# Questions for an Aromatic and Acidic Surface

Picture the surface first. The binder covers a patch where helices and loops of the target meet, with aromatic and other greasy side chains next to several acidic ones. The target is a DUF72 domain-containing protein from Gammaproteobacteria, and the binder is a 63-residue minibinder. Everything here, structures and rankings alike, is the output of a structure prediction model, and no experiment has tested it.

Target sequence: MTDNRPTVQIYARGWDHPAWQGSFYPEDLPADWRLTYYANEFPGVLLPQAVWADLAALTLLEWLDDLDDGFQLYLEIESSLEAQQAQLLEGWAGQLAGVVLRQGIDAEPVETMGLNCYRLLRSDKGVAYDEPAAFCIKPDARLEPRQQRALLERLSTRVAGDQELPLFLCGEPPDLDLLRQLRQLAQLMGLA

Starting binder sequence: DKERDIKKLERYMEFFIYFADKFEKARSESKDSFKNFSPNFPQFFKFMTRFEKKLIKLEEKLQ

This is the structural model for those sequences.
Amino acid sequence: MTDNRPTVQIYARGWDHPAWQGSFYPEDLPADWRLTYYANEFPGVLLPQAVWADLAALTLLEWLDDLDDGFQLYLEIESSLEAQQAQLLEGWAGQLAGVVLRQGIDAEPVETMGLNCYRLLRSDKGVAYDEPAAFCIKPDARLEPRQQRALLERLSTRVAGDQELPLFLCGEPPDLDLLRQLRQLAQLMGLA
Amino acid sequence: DKERDIKKLERYMEFFIYFADKFEKARSESKDSFKNFSPNFPQFFKFMTRFEKKLIKLEEKLQ
């Protein structure tokens, strides 16, 4: 096996989007079942800091107990951690796929916890990045299949081939059709 | 805590019933409605299978 490309993982940013009620979520789906329903189709999610920072420590663990063992939960860090937030992360560390750091956030406190740390980069043009990175995808216009392939190829060359490459569909709400298309395409390209 | 585990069992049973009703409704509305539903059919079966496994594990724990 000579796989020199990163393993691409493609999920949504956030799962609790009101605009999905009546479309992705059945109209009568109780709100507290949304995560379990989302996880039936998508095996991972990025939680914004505003979502997890105020949770009771047990709450996130109870959410994960309802999901498959392999569900990939990422937490976004958008501002410097307060002491209580650092304690939450420390307690959850074994349950997380990783953390995603916005630009300007110091990685050292989180790295000492043994968490996988990904620097959130824009999907704009750039040179290869030597450290783990993640990308937010929110195109201004609809991407045709050829453009989707070009996007995945471009992002795949931005990181080392021995790393995982988390990609997150962002937006309010994220474009789920694009998410599904990119996930399928990544598999066909041998990236997932 | 048995009380928490019983509440989880009830939650899982409600979830299973919800999806079973959705599946039965889609199947019974029409042959055309069921055929249009069939591309998403594997997702519903994967969910029902996963959920059934969680119910079995929880019942074993409560014994």

On the target, the helices contribute W33, T36, Y37, A39, N40, D65 and D66, while the loops contribute S23, F24, P26, D28, L29 and D68. What should a binder place against each? At the outset the model cannot settle on how the starting design docks, so it is the current lead only by default. Each mutant below is built on the current lead and compared with it.

## 1. Y12→N, F15→V, R50→S

What happens if two aromatics in the binder's helix 1 shrink, Y12→N and F15→V, while helix 2 loses a positive charge through R50→S? This mutant ranks worse, and the starting design remains the current lead. Neither version docks in a way the model trusts, so there are no contacts to compare and the result stays unexplained. All we can say is that these three smaller side chains, taken together, do not rescue the design.

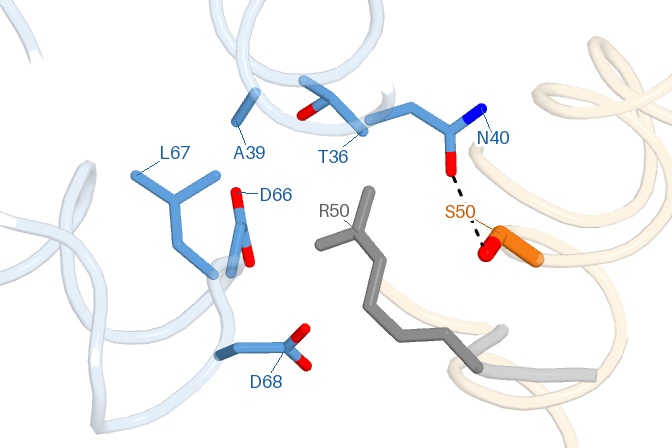
Close-up of R50→S, with the old side chain in gray, the new one in orange and target residues T36, A39, N40, D66, L67 and D68 in blue. Dashes in these pictures mark polar contacts in a single prediction; the text counts only contacts that most of the models share.

## 2. F47→L, L55→V

Now take two greasy positions in the binder's helix 2 and trim both: F47→L and L55→V. Does less bulk help or hurt? The mutant ranks far better and becomes the current lead. A trustworthy docked arrangement now appears, in which L47 rests against the target's Y37 and N40, while V55 has no lasting contact with the target. Perhaps the smaller leucine fits this spot better than phenylalanine, but the two mutations came together and the earlier contacts are unknown.

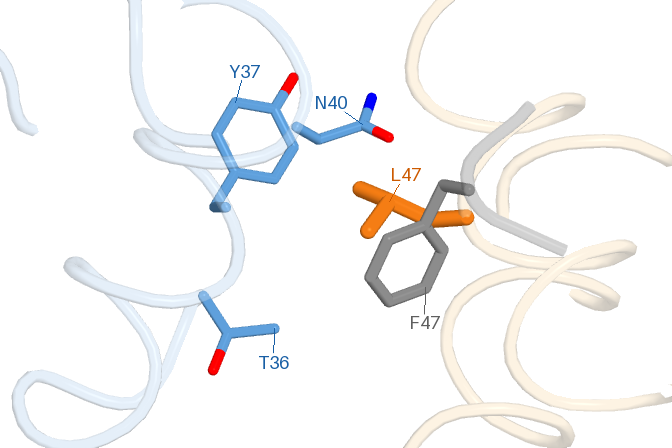
Close-up of F47→L beside target residues T36, Y37 and N40.

## 3. Y18→I, K46→R, L47→M

Can a tyrosine in the middle of helix 1 become purely greasy? Here Y18→I is joined by two milder swaps in helix 2, K46→R and L47→M. The combination is predicted to be strongly harmful, and the current lead stands.

In the lead, Y18 hydrogen-bonds to the target's D28 and to the backbone of L29, and nestles against D28, L29 and W33. I18 manages only a faint touch on P30. R46 keeps what K46 had, a hydrogen bond to the backbone of the target's N40 and contact with that residue, while M47 trades N40 for W33 and keeps Y37. The likeliest reason is that isoleucine has no polar group to replace tyrosine's hydrogen bonds, although L47→M may share the blame.

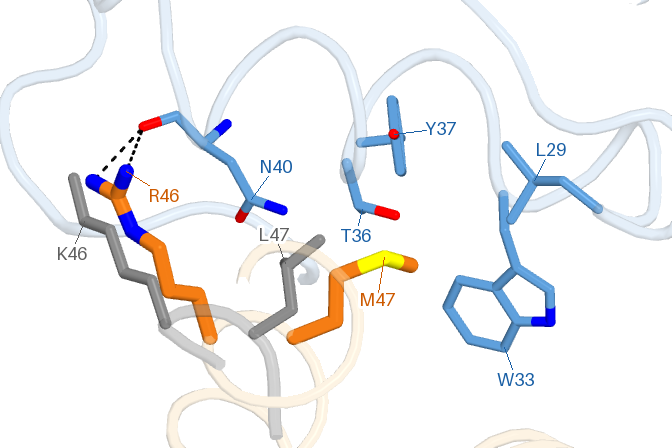
Close-up of L47→M and K46→R with target residues L29, W33, T36, Y37 and N40.

## 4. Y18→K, L47→T

If D28 is acidic, would a lysine serve at position 18? This mutant tries Y18→K in helix 1 alongside L47→T in helix 2. It ranks far worse, so the current lead is unchanged.

The model no longer finds a dependable docking, and the contacts of Y18 with D28, L29 and W33 and of L47 with Y37 and N40 can no longer be counted on. Opposite charge to D28 apparently does not make up for the missing aromatic ring, though the polar threonine at 47 could be just as much at fault.

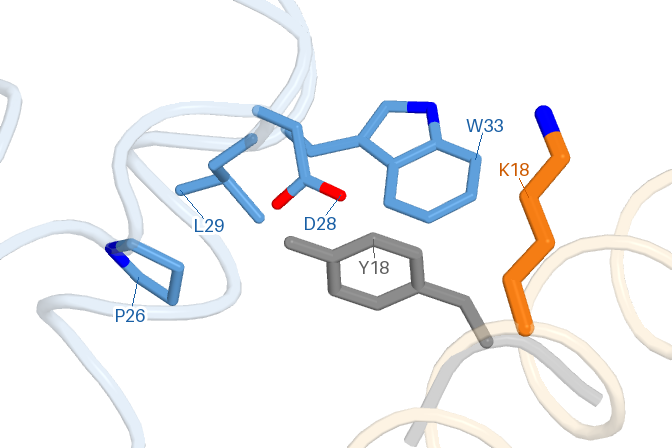
Close-up of Y18→K, laid onto the earlier design's pose, with target residues P26, D28, L29 and W33.

## 5. F15→W, L47→N

What if one helix gains a larger aromatic while the other gains a polar group? The mutations are F15→W in helix 1 and L47→N in helix 2. Together they are predicted to destabilize the complex, and the lead is kept.

The tryptophan actually reaches further: F15 touches the target's W33, whereas W15 touches W33, T36 and D66. N47, however, keeps N40 and loses Y37, and Y18 no longer hydrogen-bonds to the backbone of L29. One plausible reading is that polar asparagine is a poor partner for the ring of Y37, but the pair cannot be separated here.

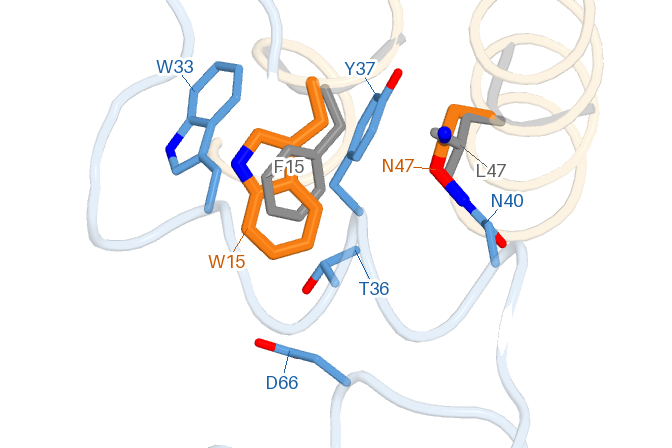
Close-up of F15→W and L47→N with target residues W33, T36, Y37, N40 and D66.

## 6. E14→A, K46→Q, E60→K

Consider charge next. E14→A removes a negative charge from helix 1, K46→Q removes a positive one from helix 2, and E60→K reverses a charge further along helix 2. The trio is predicted to be helpful, and this mutant is the new current lead.

A14 still lies against the target's W33, as E14 did. Q46 hydrogen-bonds to the target's N40, where K46 bonded to that residue's backbone and also packed on it. Position 60 has no lasting contact before or after, and F15 now touches T36 as well as W33. Having fewer negative charges may suit a target patch rich in aspartates, but nothing shows which of the three mutations matters.

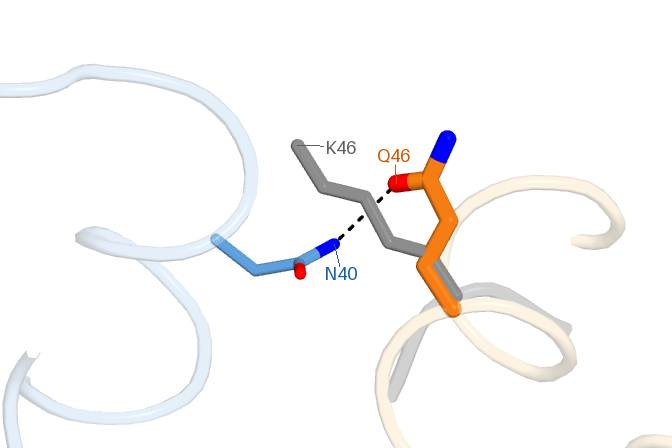
Close-up of K46→Q beside the target's N40.

## 7. R4→F, F15→W, K22→E

All three mutations now fall in helix 1: R4→F, F15→W and K22→E. Can a larger aromatic at 15 carry two lost positive charges? The mutant ranks far worse, and the current lead stays.

K22 forms a salt bridge with the target's D28, while E22 sets a negative charge near that same aspartate. F4, like R4, makes only marginal contact with D65. W15 again adds D66 to W33 and T36. Elsewhere, Y18 loses its hydrogen bond to the backbone of L29, and the binder's N40 loses one to the backbone of F24. Repulsion between E22 and D28 is the most natural suspect, though not a proven one.

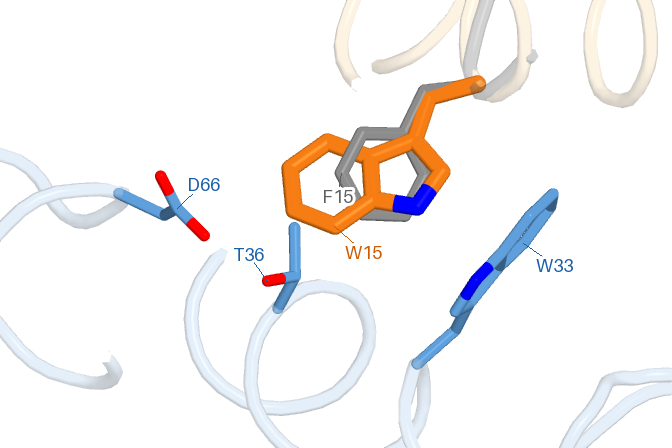
Close-up of F15→W with target residues W33, T36 and D66.

## 8. F15→H, R50→E

What does a smaller, more polar ring do at position 15, if helix 2 also swaps a positive charge for a negative one? The mutations are F15→H and R50→E. The model calls the pair harmless: the mutant ranks about level with the current lead, which is retained.

H15 keeps W33 but gives up T36. R50's salt bridge with the target's D68 disappears, leaving E50 with a slight brush against N40. Meanwhile K54 gains a hydrogen bond to the backbone of D66. That new bond may offset some of the loss, but the contacts alone do not fully explain the tie.

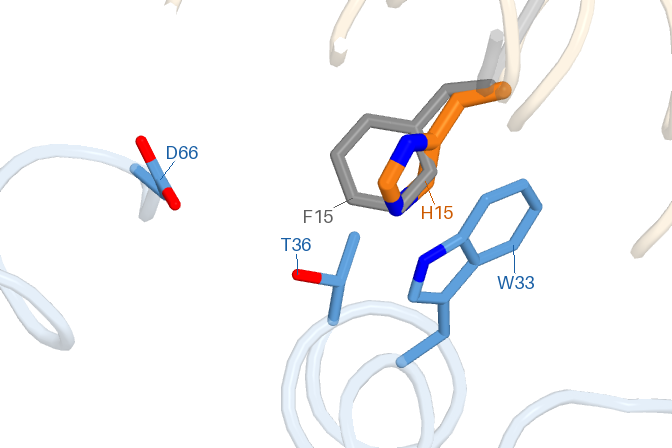
Close-up of F15→H with target residues W33, T36 and D66.

## 9. K22→R, F44→M

Is one positive charge as good as another, and one greasy side chain as good as another? K22→R in helix 1 tests the first idea, and F44→M in helix 2 the second. Together they rank worse, so the lead does not change.

R22 preserves the salt bridge with the target's D28. F44 lies against both P26 and Y37, but M44 holds on to P26 alone. The contacts therefore point towards position 44, where a flexible, non-aromatic chain may be a weaker match for Y37.

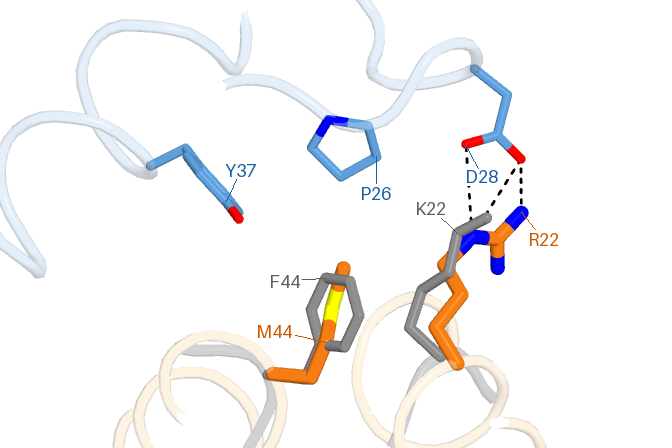
Close-up of F44→M and K22→R with target residues P26, D28 and Y37.

## 10. K8→I, F44→H

Suppose position 44 stays a ring but becomes more polar, F44→H, while helix 1 loses a charge through K8→I. Is a ring enough? This mutant is also predicted to be harmful, and the current lead remains.

H44 keeps Y37 and adds a hydrogen bond to it, but loses P26. K8's salt bridge with the target's D65 gives way to a marginal touch from I8. Nearby, Q43 exchanges a hydrogen bond to the target's E41 for one to the backbone of Y37. The lost charge pairing with D65 is a reasonable explanation, with the change at 44 a possible second.

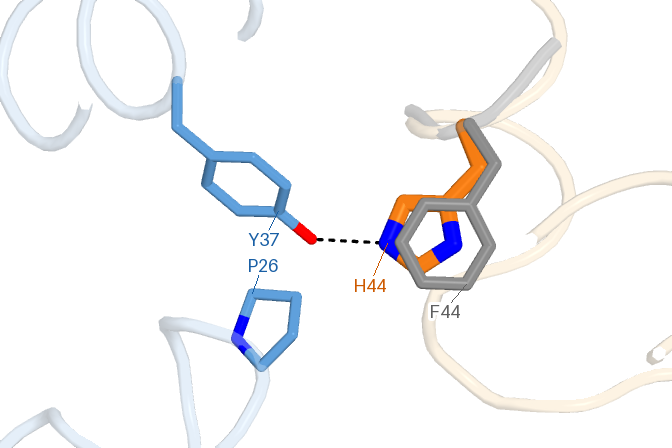
Close-up of F44→H with target residues P26 and Y37.

## 11. N40→M, R50→K, F51→Y

Three mutations in helix 2 come next: N40→M, R50→K and F51→Y. Which would you worry about? Taken together they look neutral, ranking about the same as the current lead, which is kept.

The binder's N40 hydrogen-bonds to Y37 and to the backbone of F24, whereas M40 packs against S23 and P26 instead. K50 retains the salt bridge with D68. Y51 stays on T36 and adds a hydrogen bond to the backbone of D66. Gains and losses may simply balance, with greasy contact and one new hydrogen bond standing in for two old ones.

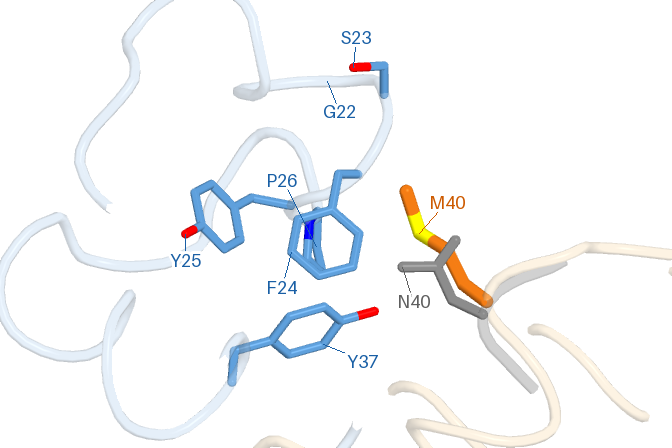
Close-up of N40→M with target residues G22, S23, F24, Y25, P26 and Y37.

## 12. F15→Y, Q43→A

What if position 15 keeps its aromatic ring and gains a hydroxyl, F15→Y, while Q43→A trims a polar chain in helix 2? The pair is predicted to stabilize the complex, and the mutant becomes the current lead.

Y15 stays against the target's W33 and T36, as F15 was, and adds hydrogen bonds to T36 and D66. A43 still touches Y37 but drops Q43's hydrogen bond to E41. The tyrosine's extra polar contacts probably help, although the alanine came with it and its share is unknown.

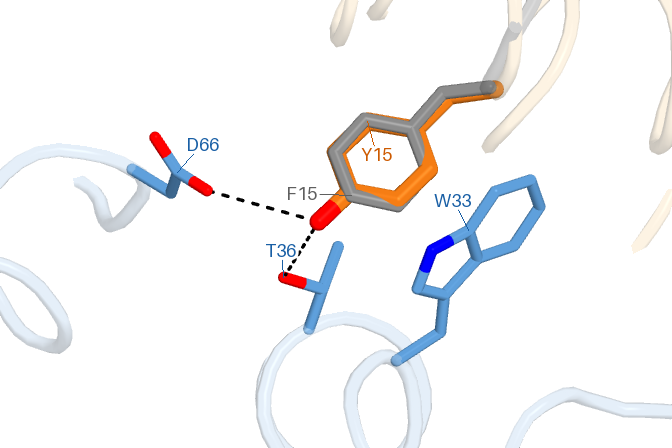
Close-up of F15→Y with target residues W33, T36 and D66.

## 13. P39→R, N40→M

N40→M returns, this time beside P39→R in the loop just before helix 2. Does it behave as it did before? This mutant ranks far worse, and the lead holds.

P39 has no steady contact with the target. R39 forms a salt bridge with the target's E41 but also lies close to R180, a like charge. M40 barely meets Y37, and both hydrogen bonds of the binder's N40 are gone. Further away, R4 loses its salt bridge with D65, Y15 its hydrogen bond to T36, and R50 its hydrogen bond to the target's N40. Since N40→M was tolerated in other company, crowding two positive charges together is a fair suspect, though the pair was never split.

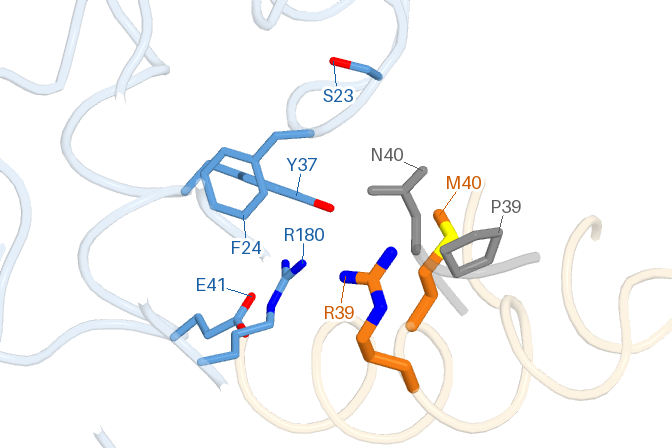
Close-up of N40→M and P39→R with target residues S23, F24, Y37, E41 and R180.

## 14. Y15→N, Y18→N

Could asparagine, small and polar, replace two tyrosines of helix 1 at once? The mutations are Y15→N and Y18→N. They are predicted to destabilize the complex severely, so the current lead stays.

No reliable docking survives. At stake were Y15's contacts with W33, T36 and D66, and Y18's with D28, L29 and W33. Asparagine can hydrogen-bond but has no aromatic ring, which is probably why it cannot stand in, though the two positions are not tested apart.

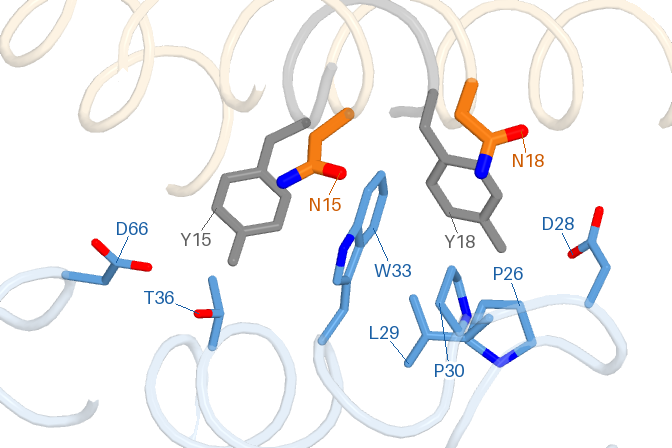
Close-up of Y15→N and Y18→N, laid onto the earlier design's pose, with target residues P26, D28, L29, P30, W33, T36 and D66.

## 15. Y12→R, Y18→V

One more pair in helix 1: Y12→R sets a positive charge near aspartates, and Y18→V leaves a small greasy side chain. Does the charge pay for the lost rings? The mutant ranks far worse, and the current lead is unchanged.

Again the model has no docking it can stand behind. Y12 had packed on the target's D66 and hydrogen-bonded to it, and Y18 had its usual contacts with D28, L29 and W33. Valine offers neither a ring nor a polar group, a likely cause, but arginine at 12 may also contribute.

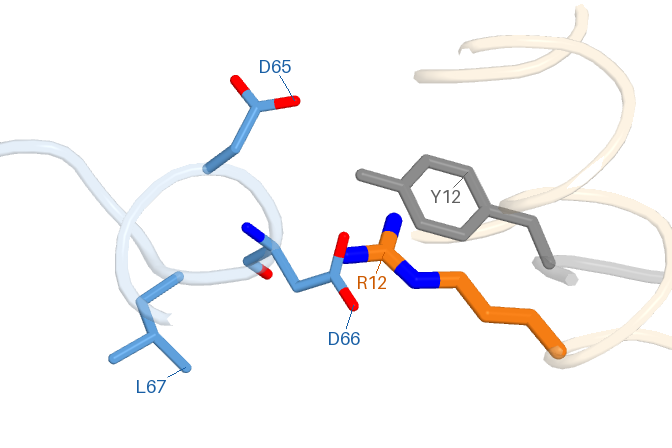
Close-up of Y12→R, laid onto the earlier design's pose, with target residues D65, D66 and L67.

## What this target wants from a binder

The best design overall is the mutant carrying F15→Y and Q43→A on top of the earlier gains. It ranks far better than the starting design, and its interface is predicted with confidence.

Final binder sequence: DKERDIKKLERYMAYFIYFADKFEKARSESKDSFKNFSPNFPAFFQLMTRFEKKVIKLEKKLQ

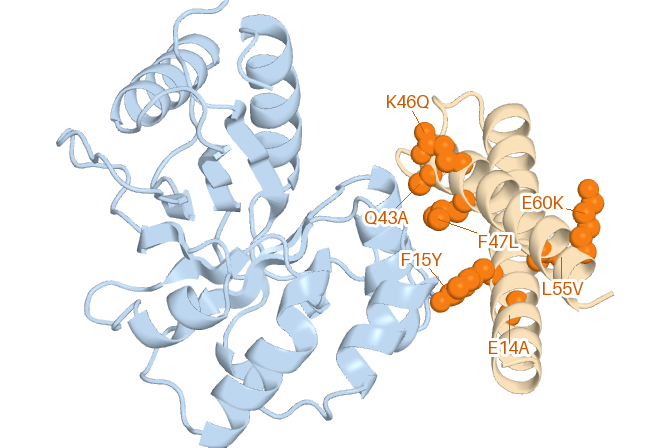
The whole final complex, with the target in pale blue, the binder in pale orange and the side chains that differ from the start as orange spheres.

In helix 1, the predictions favor tyrosine at 18, facing D28, L29 and W33. Isoleucine, lysine, asparagine and valine all came with large losses, though always alongside another mutation. At 15 they favor an aromatic that can also hydrogen-bond: tyrosine came with a gain, histidine with a tie, and tryptophan with losses despite its wider contacts. Tyrosine at 12 suits D66, with the caution that it was only ever changed in company.

Around these rings, positive charges answer the target's acids. R4 and K8 pair with D65, R11 with D66 and K22 with D28. Arginine keeps the bridge at 22, and glutamate there is best avoided. Position 50 is more forgiving, since even glutamate came with a tie.

In helix 2, leucine at 47 is favored against Y37 and N40; methionine, threonine and asparagine all appeared in weaker mutants. Phenylalanine at 44 covers both P26 and Y37, which neither methionine nor histidine managed. Position 40 tolerated methionine once but not beside P39→R, so adding a positive charge near R180 looks risky. In short, the predictions favor tyrosines over W33 and its neighbors, positive charges by the aspartates, and compact greasy or aromatic side chains around Y37.